Biochemist: What is the target, and where does the binder sit?

Structural biologist: It is a HicB-like antitoxin domain-containing protein from Lactobacillales. The site spans a helical face, neighbouring strands and several loops. All structures and outcomes here come from computational prediction, so real binding may differ.

Biochemist: The target sequence is: MRVSYPAMFFFIPNETIPYYIHFPDFNTSGTQGRDVNDALYMAEDWLGIQVADDIENGNESPSPSFINSLSLNNPKGLVDDPPKYNADKSFISMVSVELDDYLDSKSVIKKTLTIPSWANELGHKYQINFSKTLTDSIAKLAVNQKGFEDFN

The starting design, a 93-residue minibinder, is: SEKYKKLREEYRERYEEMVKGEIERGARKIEDIIEKAAEEAGSEEPLSFEELSEESQEKVIEVLEDTEYKAENQAEFYQKQLERIDKKEKKEQ

Modelled complex:
Amino acid sequence: MRVSYPAMFFFIPNETIPYYIHFPDFNTSGTQGRDVNDALYMAEDWLGIQVADDIENGNESPSPSFINSLSLNNPKGLVDDPPKYNADKSFISMVSVELDDYLDSKSVIKKTLTIPSWANELGHKYQINFSKTLTDSIAKLAVNQKGFEDFN
Amino acid sequence: SEKYKKLREEYRERYEEMVKGEIERGARKIEDIIEKAAEEAGSEEPLSFEELSEESQEKVIEVLEDTEYKAENQAEFYQKQLERIDKKEKKEQ
């Protein structure tokens, strides 16, 4: 299951790790990266860890902001003024991560359930994993990604 | 385990670099506050904390607290990275 959030990538000149990465929908400073590719990697890793931690602790993840509502000049959710950044090298991007790579799939319990016979037969016909399908449906309730699905 | 040893080393190096960066940024903010206060006082020497105005003292304290908060966030992220590696390594045993 994939989750996506916008992130702000401030390039701060004369730093060893010049990309300061901020996720406006979370209440923390985020992470940093050495260049664009490294910053995107670090942002994905940070996001995956943070969202998986929220879910595994029984919490909901925040609702994602729309990227076009954000500006580097007025960064939502920063504690202090934004760092002095180079506008030509700074950007705002969507960050997407496969949450299955971060969630614990090995600490399992057995749960006995009853489903209609038609659902059982369709599940077998399509060769689905019933446990995975149930798990993903439950996880979707906590990740608050529905805002991206409702554009009608 | 060699795969996970390298990954732990990578995470540790990044953590150390990120915390150093936070401390250096905090130090520069404090230096700027002290330099501005010295200019306003007509002093060629850096002012001590006790010589700063109450307003400037409050700004220095705010920068120190913010720097500590940001460093603590980096430590929390690093600990979560290590926990994830420990879980993966334990499952492969």

What does R14Y+N73H do to this binder?

Structural biologist: It ranks about the same, so the start remains the running best. In the binder's first helix, R14 forms a salt bridge with target D38 and rests against M42, though near the like-charged R34. Y14 touches the same residues and hydrogen-bonds to D38. In the second helix, H73 adds a hydrogen bond to the target's S29 backbone, but binder E17 loses its salt bridge to R34. Gains and losses may cancel.

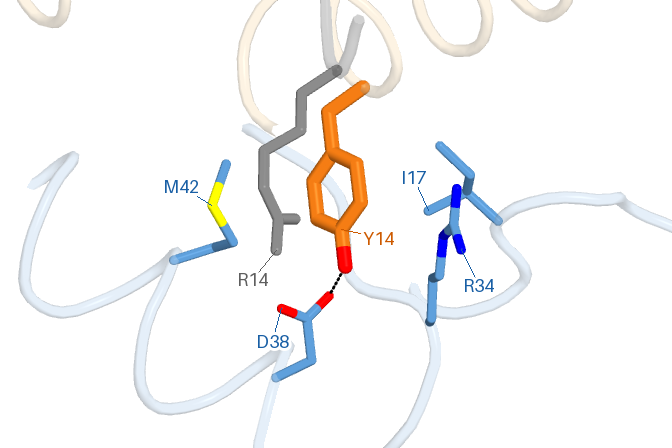
R14Y with target I17, R34, D38 and M42, showing, as in all close-ups, the old side chain in gray, the new in orange and target residues in blue. Each close-up shows one of several predicted models, with close polar atoms joined by dashes; only those that persist from model to model count as bonds in the text.

Biochemist: And R14E+Q74V?

Structural biologist: That is predicted to impair binding. No reliable pose emerges, so the reason is an inference: E14 would put an acid beside target D38. Q74, in the second helix, only grazes target S29 to T31, but valine could contribute too.

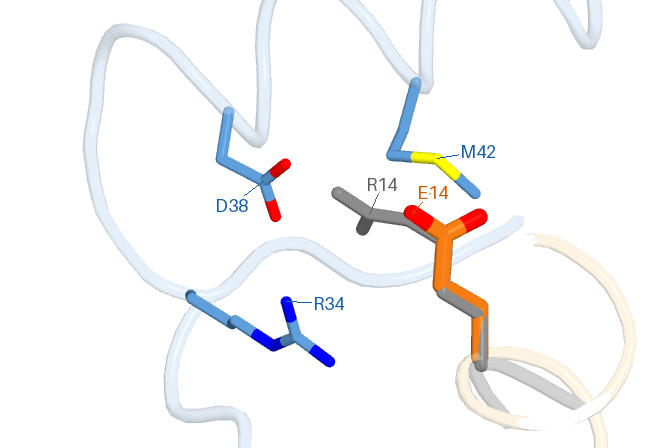
R14E laid onto the earlier design's pose, with target R34, D38 and M42.

Biochemist: What about R25M+R28E?

Structural biologist: Predicted affinity decreases, and the binder's placement is again uncertain. Both first-helix arginines pair with E15 in a target loop. Methionine cannot make that salt bridge, and glutamate would probably be repelled.

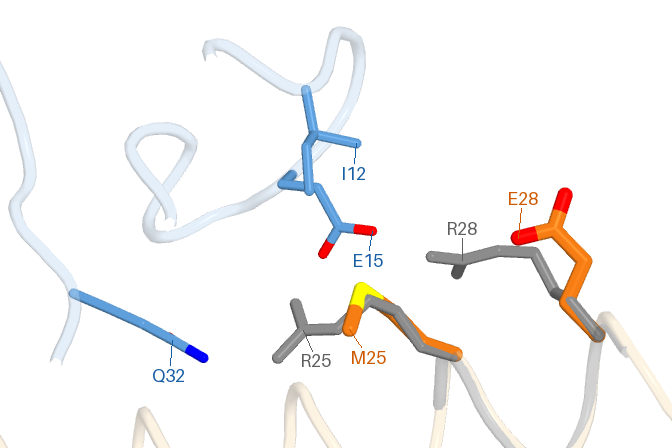
R25M+R28E laid onto the earlier design's pose, with target I12, E15 and Q32.

Biochemist: How does K70R+K91R fare?

Structural biologist: Predicted binding is essentially unchanged. Both second-helix replacements keep their charge. Position 70 trades contact with target S29 for a hydrogen bond to Y20, while position 91 still lies against target K106.

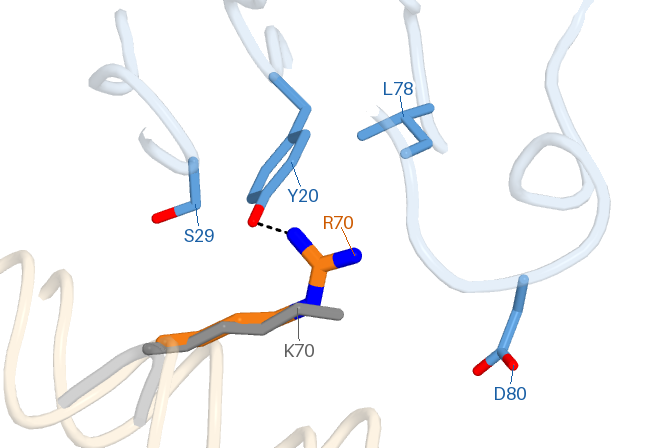
K70R with target Y20, S29, L78 and D80.

Biochemist: And N73D+K87R?

Structural biologist: This mutant is predicted to bind more tightly and becomes the running best. N73 only brushes target T28 and S29, whereas D73 nestles against T28 and hydrogen-bonds to S29's backbone and side chain. A carboxylate is a good acceptor for such a loop. Further along the second helix, K87 has no lasting partner, but R87 pairs with target E56 and touches D104. Binder Q74 also gains a hydrogen bond to S29, and binder R84 a salt bridge to E56. Either replacement could be responsible.

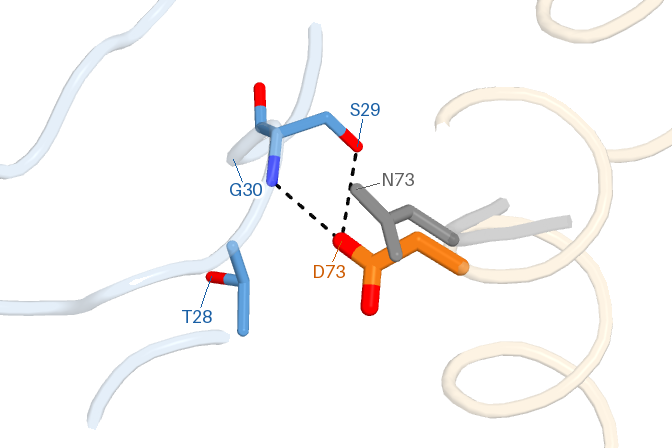
N73D with target T28, S29 and G30.

Biochemist: On that background, what does Q74S+R84Y do?

Structural biologist: It ranks level with the running best and is not kept. S74 retains the hydrogen bond to target S29 but loses the one to G30's backbone. Y84 gives up the bonds to target E56 and the Y102 backbone, lying against I49 and Y102 instead. That packing may compensate.

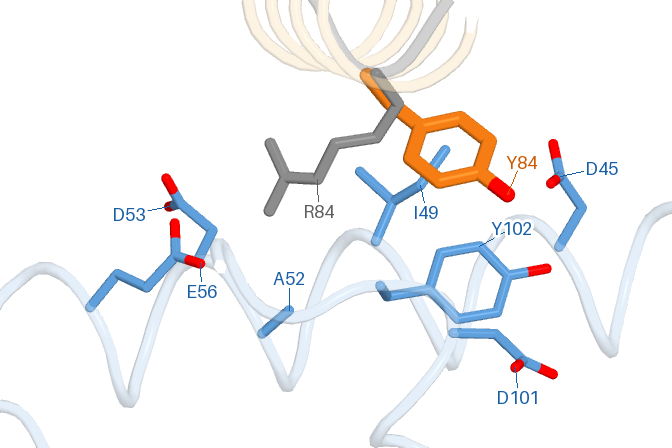
R84Y with target D45, I49, A52, D53, E56, D101 and Y102.

Biochemist: What about Y69L+R87Y?

Structural biologist: It is expected to be a weaker binder, and its pose shifts. In the second helix, Y69 hydrogen-bonds to the target's N27 backbone, while leucine has no hydroxyl and finds no stable contact. Y87 leans on target D53 in place of the E56 salt bridge. Either loss may matter.

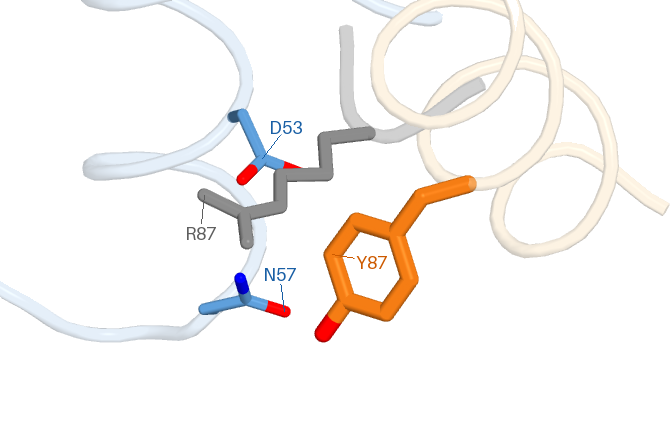
R87Y with target D53 and N57, the old binder laid onto the new pose.

Biochemist: And R14D+F77I?

Structural biologist: Predicted affinity decreases sharply, with no dependable pose. F77, in the second helix, covers target W46 and I49, a hydrophobic patch that the smaller isoleucine may fill poorly. D14 also brings an acid toward target D38, as E14 does, so I cannot blame I77 alone.

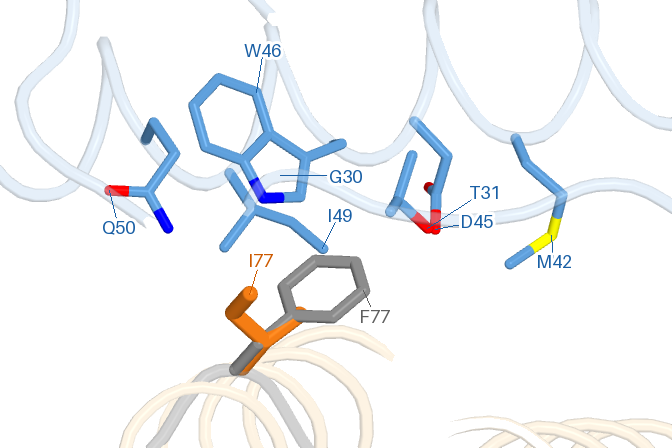
F77I with target G30, T31, M42, D45, W46, I49 and Q50.

Biochemist: What happens with D73E+R84L?

Structural biologist: It ranks worse and binds in a different predicted pose. E73 loses the hold on target T28 and S29, perhaps because it is too long. L84 meets target I49, Q50 and D53 instead of E56 and Y102. The Y84 mutant tolerates losing arginine, so the missing salt bridge is probably not the whole explanation.

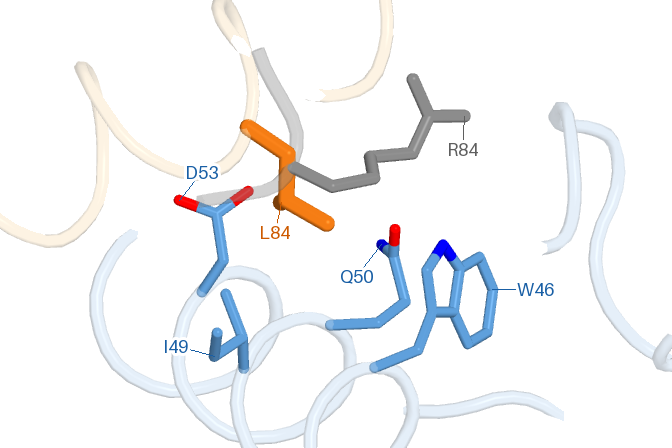
R84L with target W46, I49, Q50 and D53, the old binder laid onto the new pose.

Biochemist: How about M18F+Q81K?

Structural biologist: This is predicted to improve binding, and both replacements join the running best. In the first helix, M18 reaches just target Q32, whereas the broad ring of F18 spreads over Y20, G30, T31 and Q32. In the second, K81 turns glutamine's hydrogen bond with target D45 into a salt bridge while staying against I49. Fuller packing and matched charge could both help.

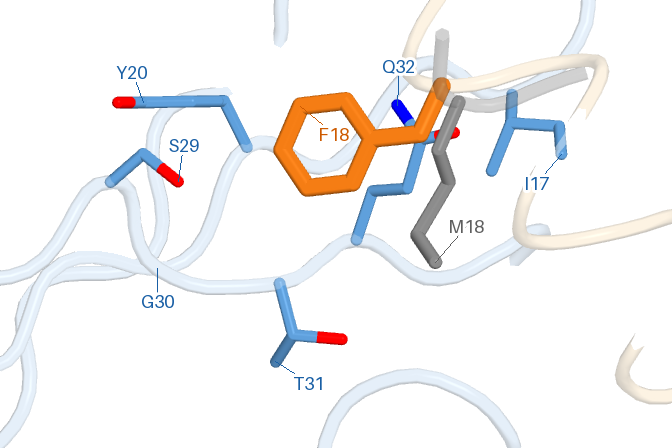
M18F with target I17, Y20, S29, G30, T31 and Q32.

Biochemist: And Q74E+K80Y?

Structural biologist: It ranks far worse, and the binder cannot be placed with confidence. K80, in the second helix, lies along target I49, hydrogen-bonds to Q50 and pairs with D53. Tyrosine removes that charge. E74 may also disturb the hydrogen bonds to target S29 and G30.

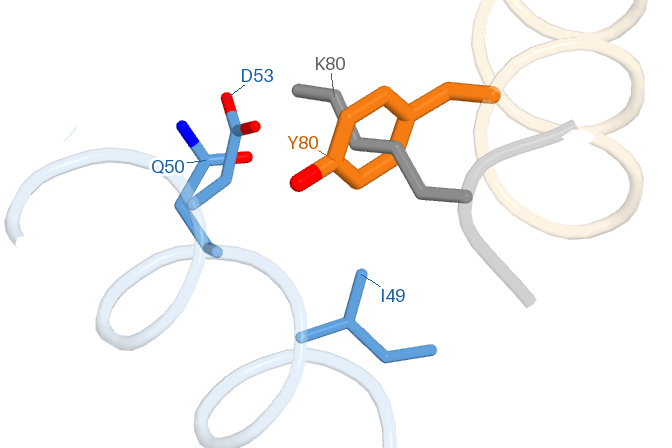
K80Y with target I49, Q50 and D53.

Biochemist: What does F18M+R87E do?

Structural biologist: The mutant is predicted to bind more weakly. M18 retreats to target Q32 alone, while E87 loses the salt bridge to target E56 and merely skims K106. This fits a preference for the ring at 18, a positive charge at 87, or both.

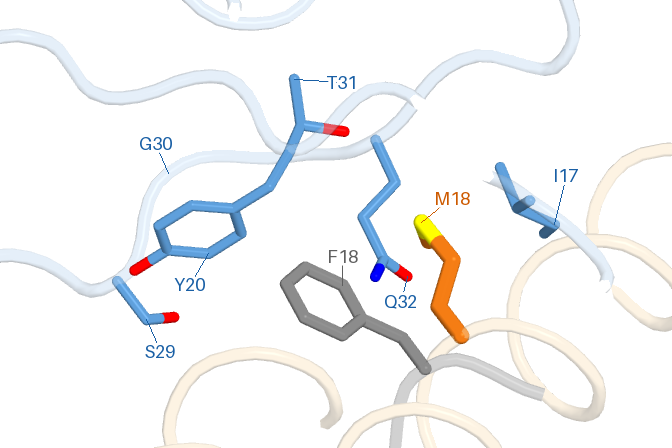
F18M with target I17, Y20, S29, G30, T31 and Q32.

Biochemist: And K80I+K91E?

Structural biologist: Expect a much weaker binder. I80 still touches target I49 but loses Q50 and D53, and binder R84 lets go of E56. E91 sits closer against target K106 than lysine does. I suspect the lost lysine at 80, although this pair does not isolate it.

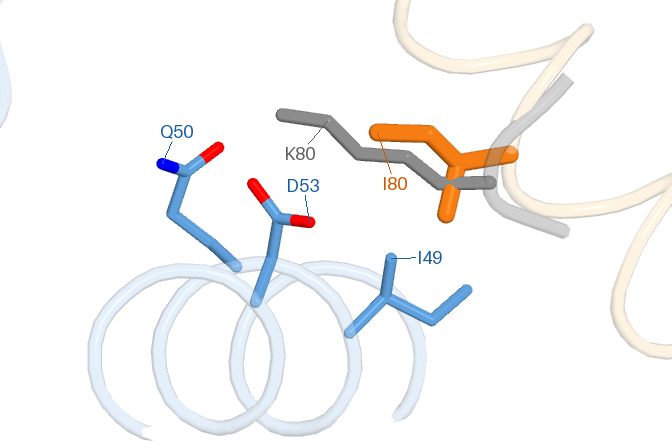
K80I with target I49, Q50 and D53.

Biochemist: What about D73N+R87E?

Structural biologist: Predicted affinity falls steeply. N73 keeps contact with target T28 but loses the S29 hydrogen bonds, and E87 finds no consistent partner. Together these replacements undo the grip on both the loop and target E56, which plausibly explains the large drop.

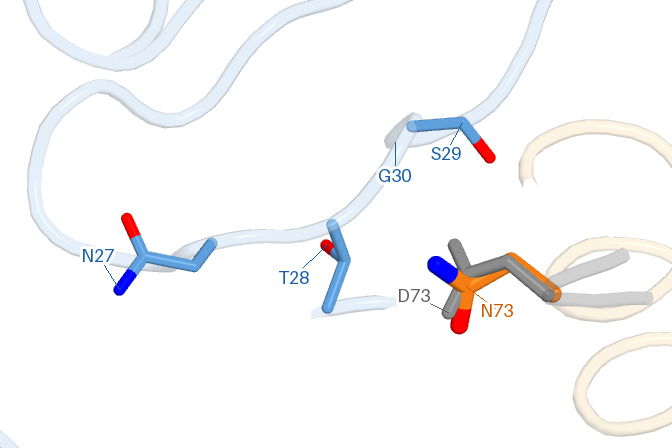
D73N with target N27, T28, S29 and G30.

Biochemist: How does E62K+K91E fare?

Structural biologist: Predicted affinity increases, making this the running best. E62, in the second helix, has no regular target contact, whereas K62 donates a hydrogen bond to the backbone of target V79, which binder Y69 now touches too. E91 again meets target K106, an opposite charge, though no salt bridge appears. The credit cannot be divided, but seeing E91 here points further to K80I as the cause of that earlier drop.

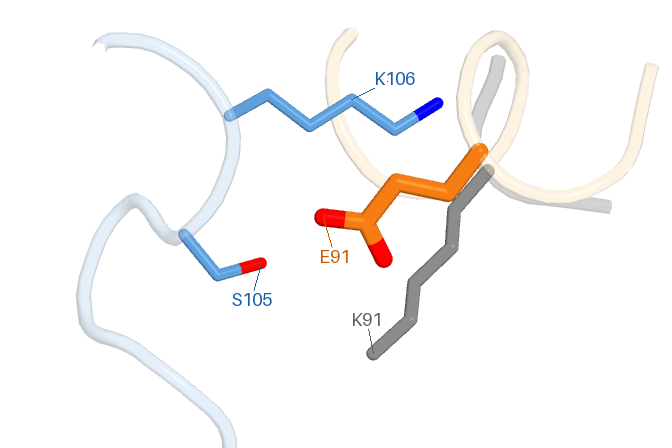
K91E with target S105 and K106.

Biochemist: And Y69Q+E72K?

Structural biologist: Predicted binding hardly changes, so neither is kept. Q69 loses the hydrogen bond to target N27 and most contact with V79, while position 72, on the same helix, engages the target neither before nor after. A new hydrogen bond from binder D73 to target T28 may compensate. The N27 bond looks dispensable here, suggesting that R87Y matters in the Y69L+R87Y result.

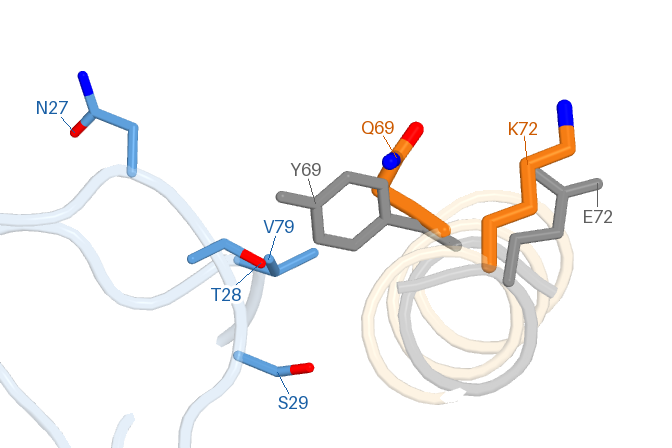
Y69Q+E72K with target N27, T28, S29 and V79.

Biochemist: Which design is best overall?

Structural biologist: The one carrying M18F+E62K+N73D+Q81K+K87R+K91E. It ranks far better than the start and has a confidently predicted interface.

Its sequence is: SEKYKKLREEYRERYEEFVKGEIERGARKIEDIIEKAAEEAGSEEPLSFEELSEESQEKVIKVLEDTEYKAEDQAEFYQKKLERIDRKEKEEQ

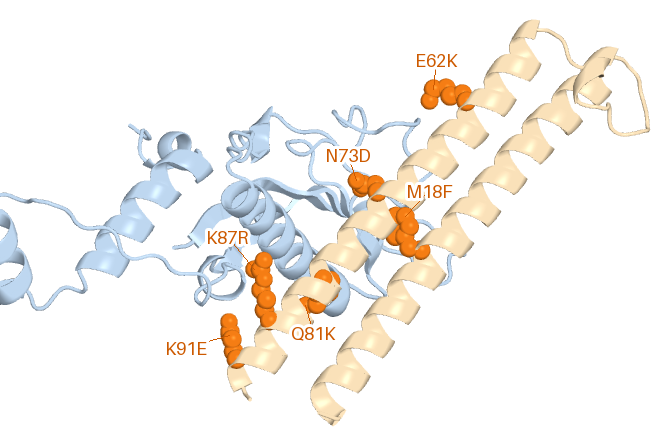
The final complex, with the target pale blue, the binder pale orange and side chains that differ from the start as orange spheres.

Biochemist: So what does this target want from a binder?

Structural biologist: The predictions favor positive side chains facing its acids: binder K80 at D53, K81 at D45, R87 at E56, and R25 and R28 at E15. They favor aromatic rings at binder 18, over target Y20, T31 and Q32, and at 77, over W46 and I49. A short carboxylate at binder 73 suits the target's S29 loop, and K62 with E91 appears useful at the edges.

Mutants with tyrosine at binder 14 or 84, serine at 74 or glutamine at 69 hold their rank. The predictions argue against acids at binder 14, 28 or 87, removing the charge at 80, shrinking the rings, and lengthening or neutralizing D73. Since every replacement comes paired with another, each single-position preference remains an inference.